Changes to a minibinder against a Lysobacter Tdi1 domain protein

A phenylalanine on a target loop, with a proline beside it, marks one side of this site, and a nearby helix supplies much of the rest. The target is the T6SS immunity protein Tdi1 domain-containing protein from Lysobacter capsici, and the binder is a helical minibinder of 92 residues. All structures and binding outcomes here are computed, not measured.

Target sequence: MRMSLFKTFLERYGEPSPARKPDAAELTAAAKHLPDELIEFFRDHGVGQYENGLFRTVTPTWAKPLAEAWGEPRAADSIFLVDAFGSFIYRDGEENHLVNVWSDTRIELFPEVTDVFDAQLCDPGFLKNIMLRPAFRAASKRLGPLADDECFGFFPAIALGGDGSVESLRKVKVREHLALLAQL

Starting binder: MRRRRRRRRLRDFIERLSAEELLDFLELIFEQMIEMYKSGFFDSSDALENLFDLFLEVLALLGDQSDLFDEFFNRNGGEIIAILRFIRRRRR

Co-folded model of the target and the binder:
């Protein structure tokens, strides 16, 4: 029965690469706010990058500085995914939310974390339109892979009148980038 | 009101940064200002002025903590002055 959870996601993406196994303290902290099946997924497969870094699973402990930088206290202990543009997914109670940082919007995701993974993260439209996979691929080709503390950002930011073009993308430190975008 | 609340959280954030982290943040703000200025997007908002105010806040905090302020200003002073002059003309 539990062997079927995350099946579509794992068939589509395989294991994260690179990956790390969260330590016990990270998992204990995550369990306070994330459902048991996600904790087991992190324990069994680790956290790490998918699709060459288009998105990555993270622990809430690791991601806490990002929630603080963005100024979203409800995300402070419950971020479990960050994409290549610094957008993140967090859980609040039984709801999952994506904060799209480059457009300052909030998207309600499916309430079951397994549906977020098996349906939304496997959906080509979601990858194209929400995670900007075409822009990610072009920016990665031009600028190289992102370090763990980096994301791509538009210069100028869309909130400052930027045109959202691939050519305007640069590598930036994700924490600082979120802190700045939150002020716009 | 939302901007003012976020500005208070930002102050808490930047006050805990090391000098090197403040410089990284300052350079990010500066790069955004320069690209906004080059793009010609001046007519629709106070955004450049607000960003320059943030820039000055971080710059002052960096100057209190490190000689890195002098290095940053030596590299970028001309453009900083150009942006300041532009903002002052708009305030008229």
């Amino acid at each position: 029965m539990r062997m079927s959870l995350f099946k579509t996601f794992l068939e589509r993406y395989g294991e994260p690469s690179p990956a790390r196994k969260p330590d016990a303290a990270e998992l204990t902290a995550a369990a306070k706010h994330l459902p048991d099946e996600l904790i087991e997924f992190f324990r069994d497969h680790g956290v790490g990058q998918y699709e060459n870094g288009l998105f990555r699973t993270v622990t809430p402990t690791w991601a806490k500085p990002l929630a603080e930088a963005w100024g979203e206290p409800r995300a402070a202990d419950s971020i479990f995914l960050v994409d290549a543009f610094g957008s993140f997914i967090y859980r609040d109670g039984e709801e999952n939310h994506l904060v799209n940082v480059w457009s300052d919007t909030r998207i309600e995701l499916f309430p079951e974390v397994t549906d977020v993974f098996d349906a939304q993260l496997c959906d080509p439209g979601f990858l194209k339109n929400i995670m900007l996979r075409p822009a990610f691929r072009a920016a990665s080709k031009r600028l190289g892979p992102l370090a763990d503390d980096e994301c791509f950002g538009f210069f100028p930011a869309i909130a400052l009148g930027g045109d959202g073009s691939v050519e305007s993308l640069r590598k930036v430190k994700v924490r600082e980038h979120l802190a700045l975008l939150a002020q716009l | 009101m939302r901007r003012r609340r976020r500005r208070r959280r930002l102050r808490d954030f930047i006050e805990r940064l090391s000098a090197e982290e403040l410089l990284d943040f300052l350079e990010l703000i500066f790069e955004q200002m320069i690209e906004m200025y080059k793009s010609g997007f001046f007519d629709s908002s106070d955004a450049l002025e607000n960003l320059f105010d943030l820039f000055l806040e971080v710059l002052a905090l960096l100057g209190d903590q490190s000689d890195l302020f002098d290095e940053f200003f030596n590299r970028n002073g001309g453009e900083i002055i150009a942006i300041l002059r532009f903002i002052r003309r708009r305030r008229r």

At the start, binder helix 2 lies across target F155, P156 and L180, while helix 1 reaches target D104, A182 and Q183. Each trial modifies the template, meaning the best design so far, and is compared with it. All changes are in the binder.

Trial 1 examines I29Y with L54H. Predicted binding is diminished by the pair. Binder Y29 rests against target L180, which the isoleucine only grazes, and H54 meets target Q183 as the leucine does. Binder R3 also gains a hydrogen bond to the target's L184 backbone. These contacts do not explain the loss, and the template stays.

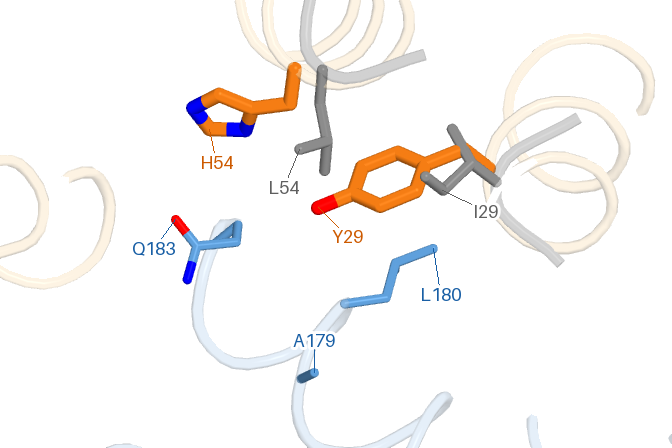
I29Y and L54H near target A179, L180 and Q183, with old side chains in gray, new ones in orange and target residues in blue. Dashes in these pictures mark polar contacts in a single prediction; some don't hold up in repeat predictions, and the text doesn't count them.

In trial 2, the L17A and F41N variant is modelled as roughly affinity-neutral. Binder position 17 only brushes target R175 with either side chain. N41 gives up the phenylalanine's contacts with target L160 and G161, while binder D24 settles against target E176. The ring at 41 seems dispensable, but neither change is kept.

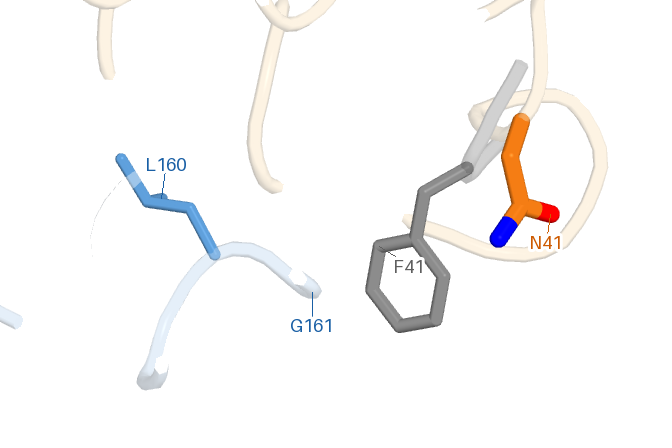
F41N beside target L160 and G161.

In trial 3, the predicted effect of R9L with L54D on binding is about neutral. Binder L9 keeps target G71 but loses P73, and D54 still meets target Q183. Binder R6 trades its salt bridge with target D104 and its hold on A182 for more contact with Q183, which suggests that the bridge is replaceable. The template is unchanged.

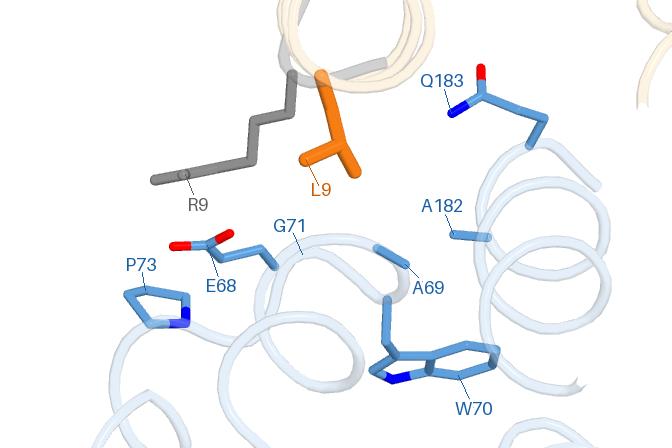
R9L with the surrounding target residues, including W70, G71 and P73.

Trial 4 pairs R6K with R9Q, which is computed to be essentially binding-neutral. Binder K6 loses the arginine's links to target D104 and A182, but hydrogen-bonds to the W70 backbone and keeps its own backbone bond to Q183. Binder Q9 touches target G71 without reaching P73. Lysine seems an adequate stand-in at 6, though the pair is not adopted.

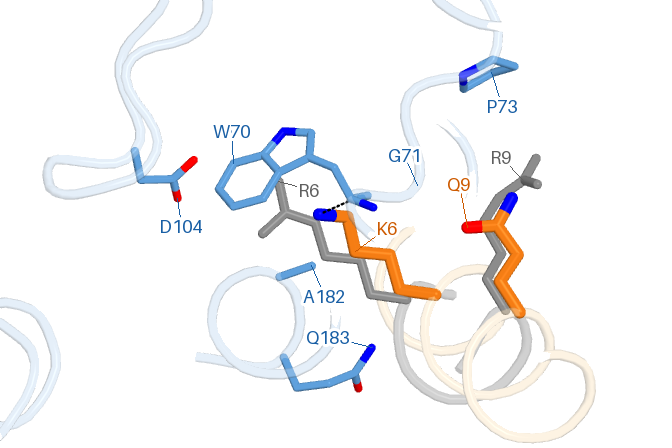
R6K and R9Q among target W70, G71, P73, D104, A182 and Q183.

Here is the call for trial 5, R3Y with R7Y: predicted binding is about flat. Binder Y3 loses a faint touch on target L184, and Y7 merely skims target Q183, to which the arginine hydrogen-bonds. Binder L54 also leaves Q183. These contacts appear to matter little, and the starting design remains the template.

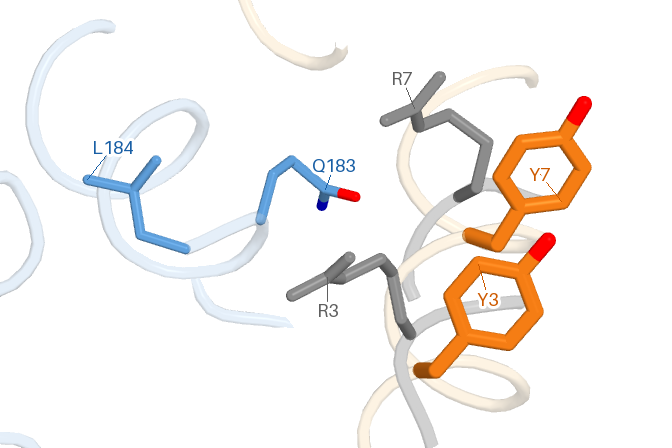
R3Y and R7Y near target Q183 and L184.

With R9Q and E31D in trial 6, the binder is predicted to bind more tightly. Binder Q9 withdraws from target P73 and hardly reaches G71, while D31 lies against target F155 as the glutamate does. Binder I29 now sits against target L180. A shorter acid may let helix 2 seat better, although neither change is tested alone. Both enter the template.

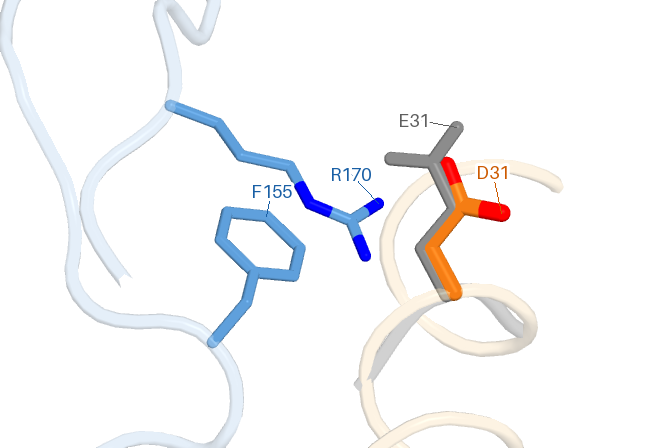
E31D beside target F155 and R170.

Trial 7 examines E35A with F41L. Modelled binding is enhanced. Binder A35 keeps contact with target F155 and P156 but gives up the salt bridge to R170, and L41 touches target G161 without L160. Binder Q32 also loses target L180, so new contacts do not account for the gain. One possibility is that alanine avoids the cost of partly burying a charge against the nonpolar loop. Both changes carry forward.

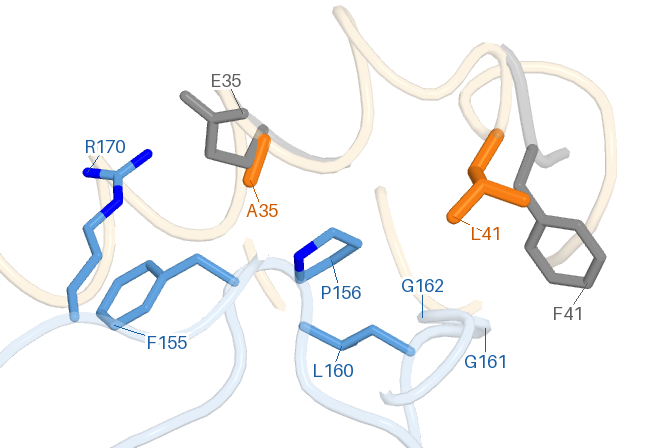
E35A and F41L with target F155, P156, L160, G161 and R170.

In trial 8, the L10Y and A35I variant is predicted to be strongly affinity-reducing. Binder Y10 still meets target Q183, and I35 still meets target F155 and P156. Elsewhere, binder R6 loses its hydrogen bonds to target A182 and Q183, and binder I29 comes off target L180. Added bulk at either position may shift the helices, and a new salt bridge from binder R16 to target E68 does not compensate. The pair is dropped.

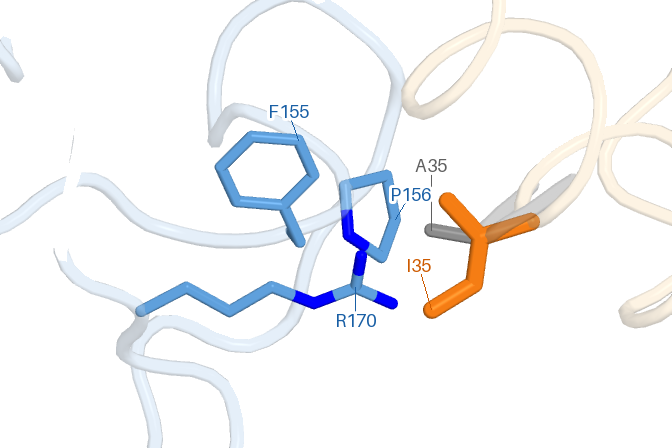
A35I beside target F155, P156 and R170.

In trial 9, the computed effect of I29M with Q32L on binding is severely detrimental. Binder M29 stays on target L180. L32 preserves much of the glutamine's packing but cannot make its hydrogen bonds to the backbone of target F154 and A157. Leaving those backbone groups without their partner is a plausible cause, though the methionine may contribute. The template stands.

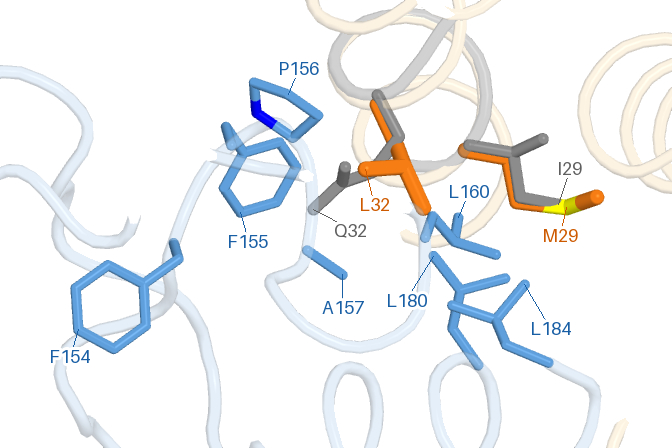
Q32L and I29M with target F154, F155, P156, A157, L160 and L180.

Trial 10 combines R6F with F25Y, which is expected to hinder binding. Binder Y25 keeps the phenylalanine's contacts with target E176, A179 and L180. F6 loses the arginine's hold on target W70, D104 and A182 and only grazes Q183. The loss of polar anchoring may loosen helix 1, but a cost from the new hydroxyl at 25 cannot be excluded. Neither is retained.

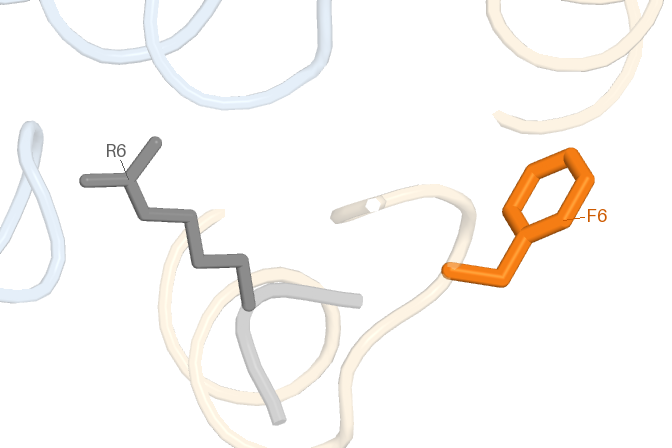
R6F, with the old binder laid onto the new pose and no target residue close enough to draw.

The call for trial 11, M36R with L54K, is that predicted binding is down. Binder R36 stays against target L160 and adds a hydrogen bond to its backbone, while K54 remains on target Q183. Binder R6 and R7 lose hydrogen bonds to target A182 and Q183, respectively. The new positive charges may be awkward to accommodate at the interface, but their effects cannot be separated. The template holds.

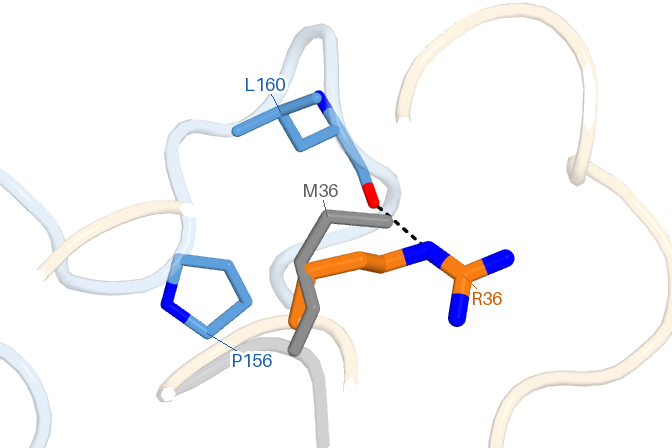
M36R beside target P156 and L160.

With I29K and Q32S in trial 12, the binder is predicted to bind far less tightly. The variant cannot be placed reliably on the target, so its contacts are unknown. In the template, binder I29 covers target L180 and Q32 bonds to the target loop's backbone. Lysine would bring a charge to that leucine, and serine is probably too short to reach the backbone. Both changes are discarded.

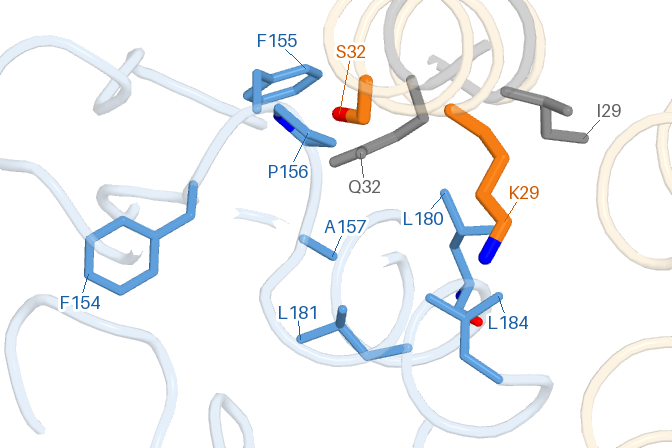
Q32S and I29K, with the variant laid onto the earlier design's pose, near target F154, F155, P156, A157 and L180.

Trial 13 examines R6V with L51Q. Computed binding is greatly diminished. Binder V6 loses the salt bridge and hydrogen bonds of the arginine, leaving a glancing contact with target Q183. Binder Q51 still meets target L160, but sets a polar amide against a hydrophobic side chain. Either could be costly, and the template is left as it is.

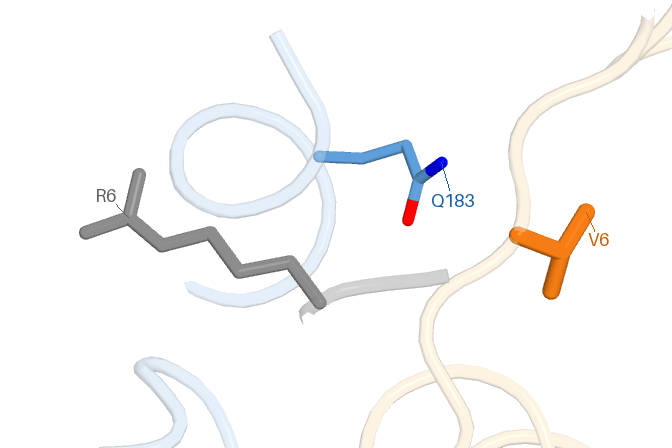
R6V near target Q183, with the old binder laid onto the new pose.

In trial 14, the D24S and M36A variant is modelled as affinity-enhancing. Binder S24 hydrogen-bonds to target E176, where the aspartate has no lasting contact. A36 leaves target L160 and just brushes P156. Binder L28 gains target V172 and H177, and binder R16 forms a salt bridge with target E68. Removing an acid near E176 may relieve repulsion, and less bulk at 36 may let helix 2 settle. Both join the template.

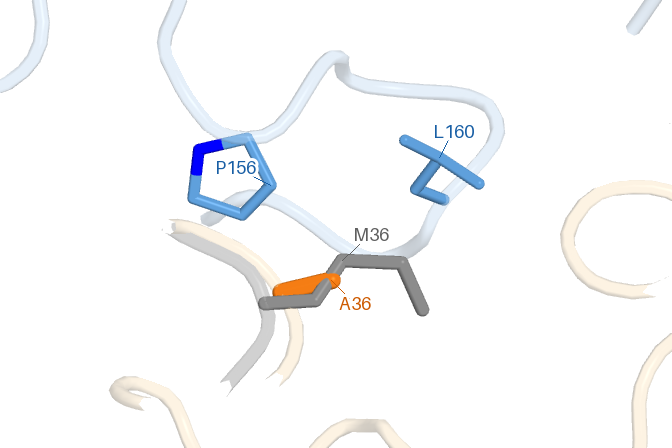
M36A beside target P156 and L160.

In trial 15, the predicted effect of I29V with R75K on binding is close to neutral. Binder V29 keeps the contact with target L180, and position 75 makes no stable target contact either way. Although binder L28 loses target H177, a smaller branched hydrophobic residue seems sufficient at 29. The template does not change.

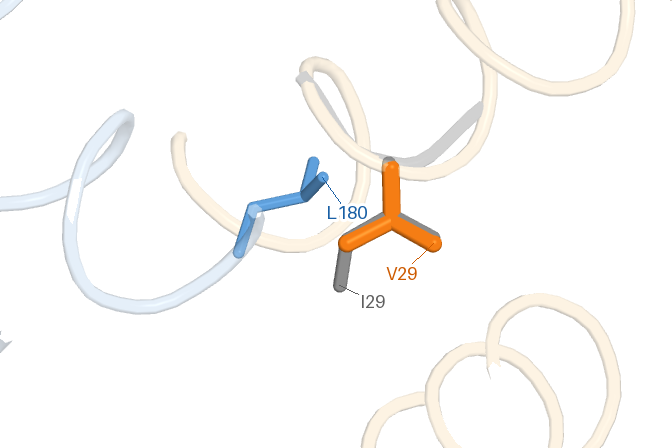
I29V beside target L180.

Trial 16 pairs R6K with I80A, which is computed to be about binding-neutral. Binder K6 retains packing against target A182 and the backbone bond to Q183, but loses the D104 salt bridge and the A182 hydrogen bond. Neither residue at binder position 80 engages the target. Lysine again appears tolerable at 6, and the pair is not carried forward.

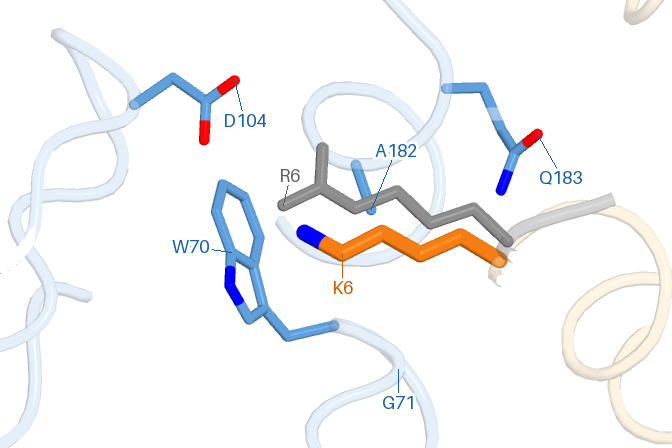
R6K among target W70, G71, D104, A182 and Q183.

The best design is the template from trial 14, carrying R9Q, D24S, E31D, E35A, M36A and F41L. Its predicted binding is far better than that of the starting design, and its interface is modelled with confidence.

Final binder: MRRRRRRRQLRDFIERLSAEELLSFLELIFDQMIAAYKSGLFDSSDALENLFDLFLEVLALLGDQSDLFDEFFNRNGGEIIAILRFIRRRRR

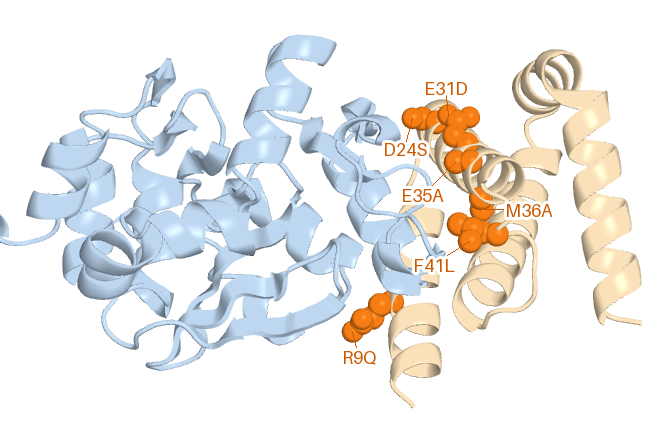
The whole final complex, with the target in pale blue, the binder in pale orange and side chains that differ from the start as orange spheres.

The predictions favor a hydrophobic face with a well-placed polar anchor. Binder F13, F25, L28 and I29 cover the target helix from R175 to L180, with L28 also reaching F155, and binder L51 and L54 add packing around target L180. Glutamine at binder position 32 hydrogen-bonds to the backbone of target F154 and A157. Binder position 29 suits isoleucine or valine, and position 6 suits a long, positively charged side chain near target A182 and Q183, with or without the D104 salt bridge.

Around that core, the predictions favor smaller binder side chains: serine at 24 facing target E176, and aspartate at 31 and alanines at 35 and 36 along the target's F155 loop. They disfavor variants that replace binder Q32, put a hydrophobic residue at 6, add bulk at 10 and 35, make 51 polar, or add positive charge at 29, 36 or 54. Because every change is made alongside another, each of these single-position preferences remains an inference.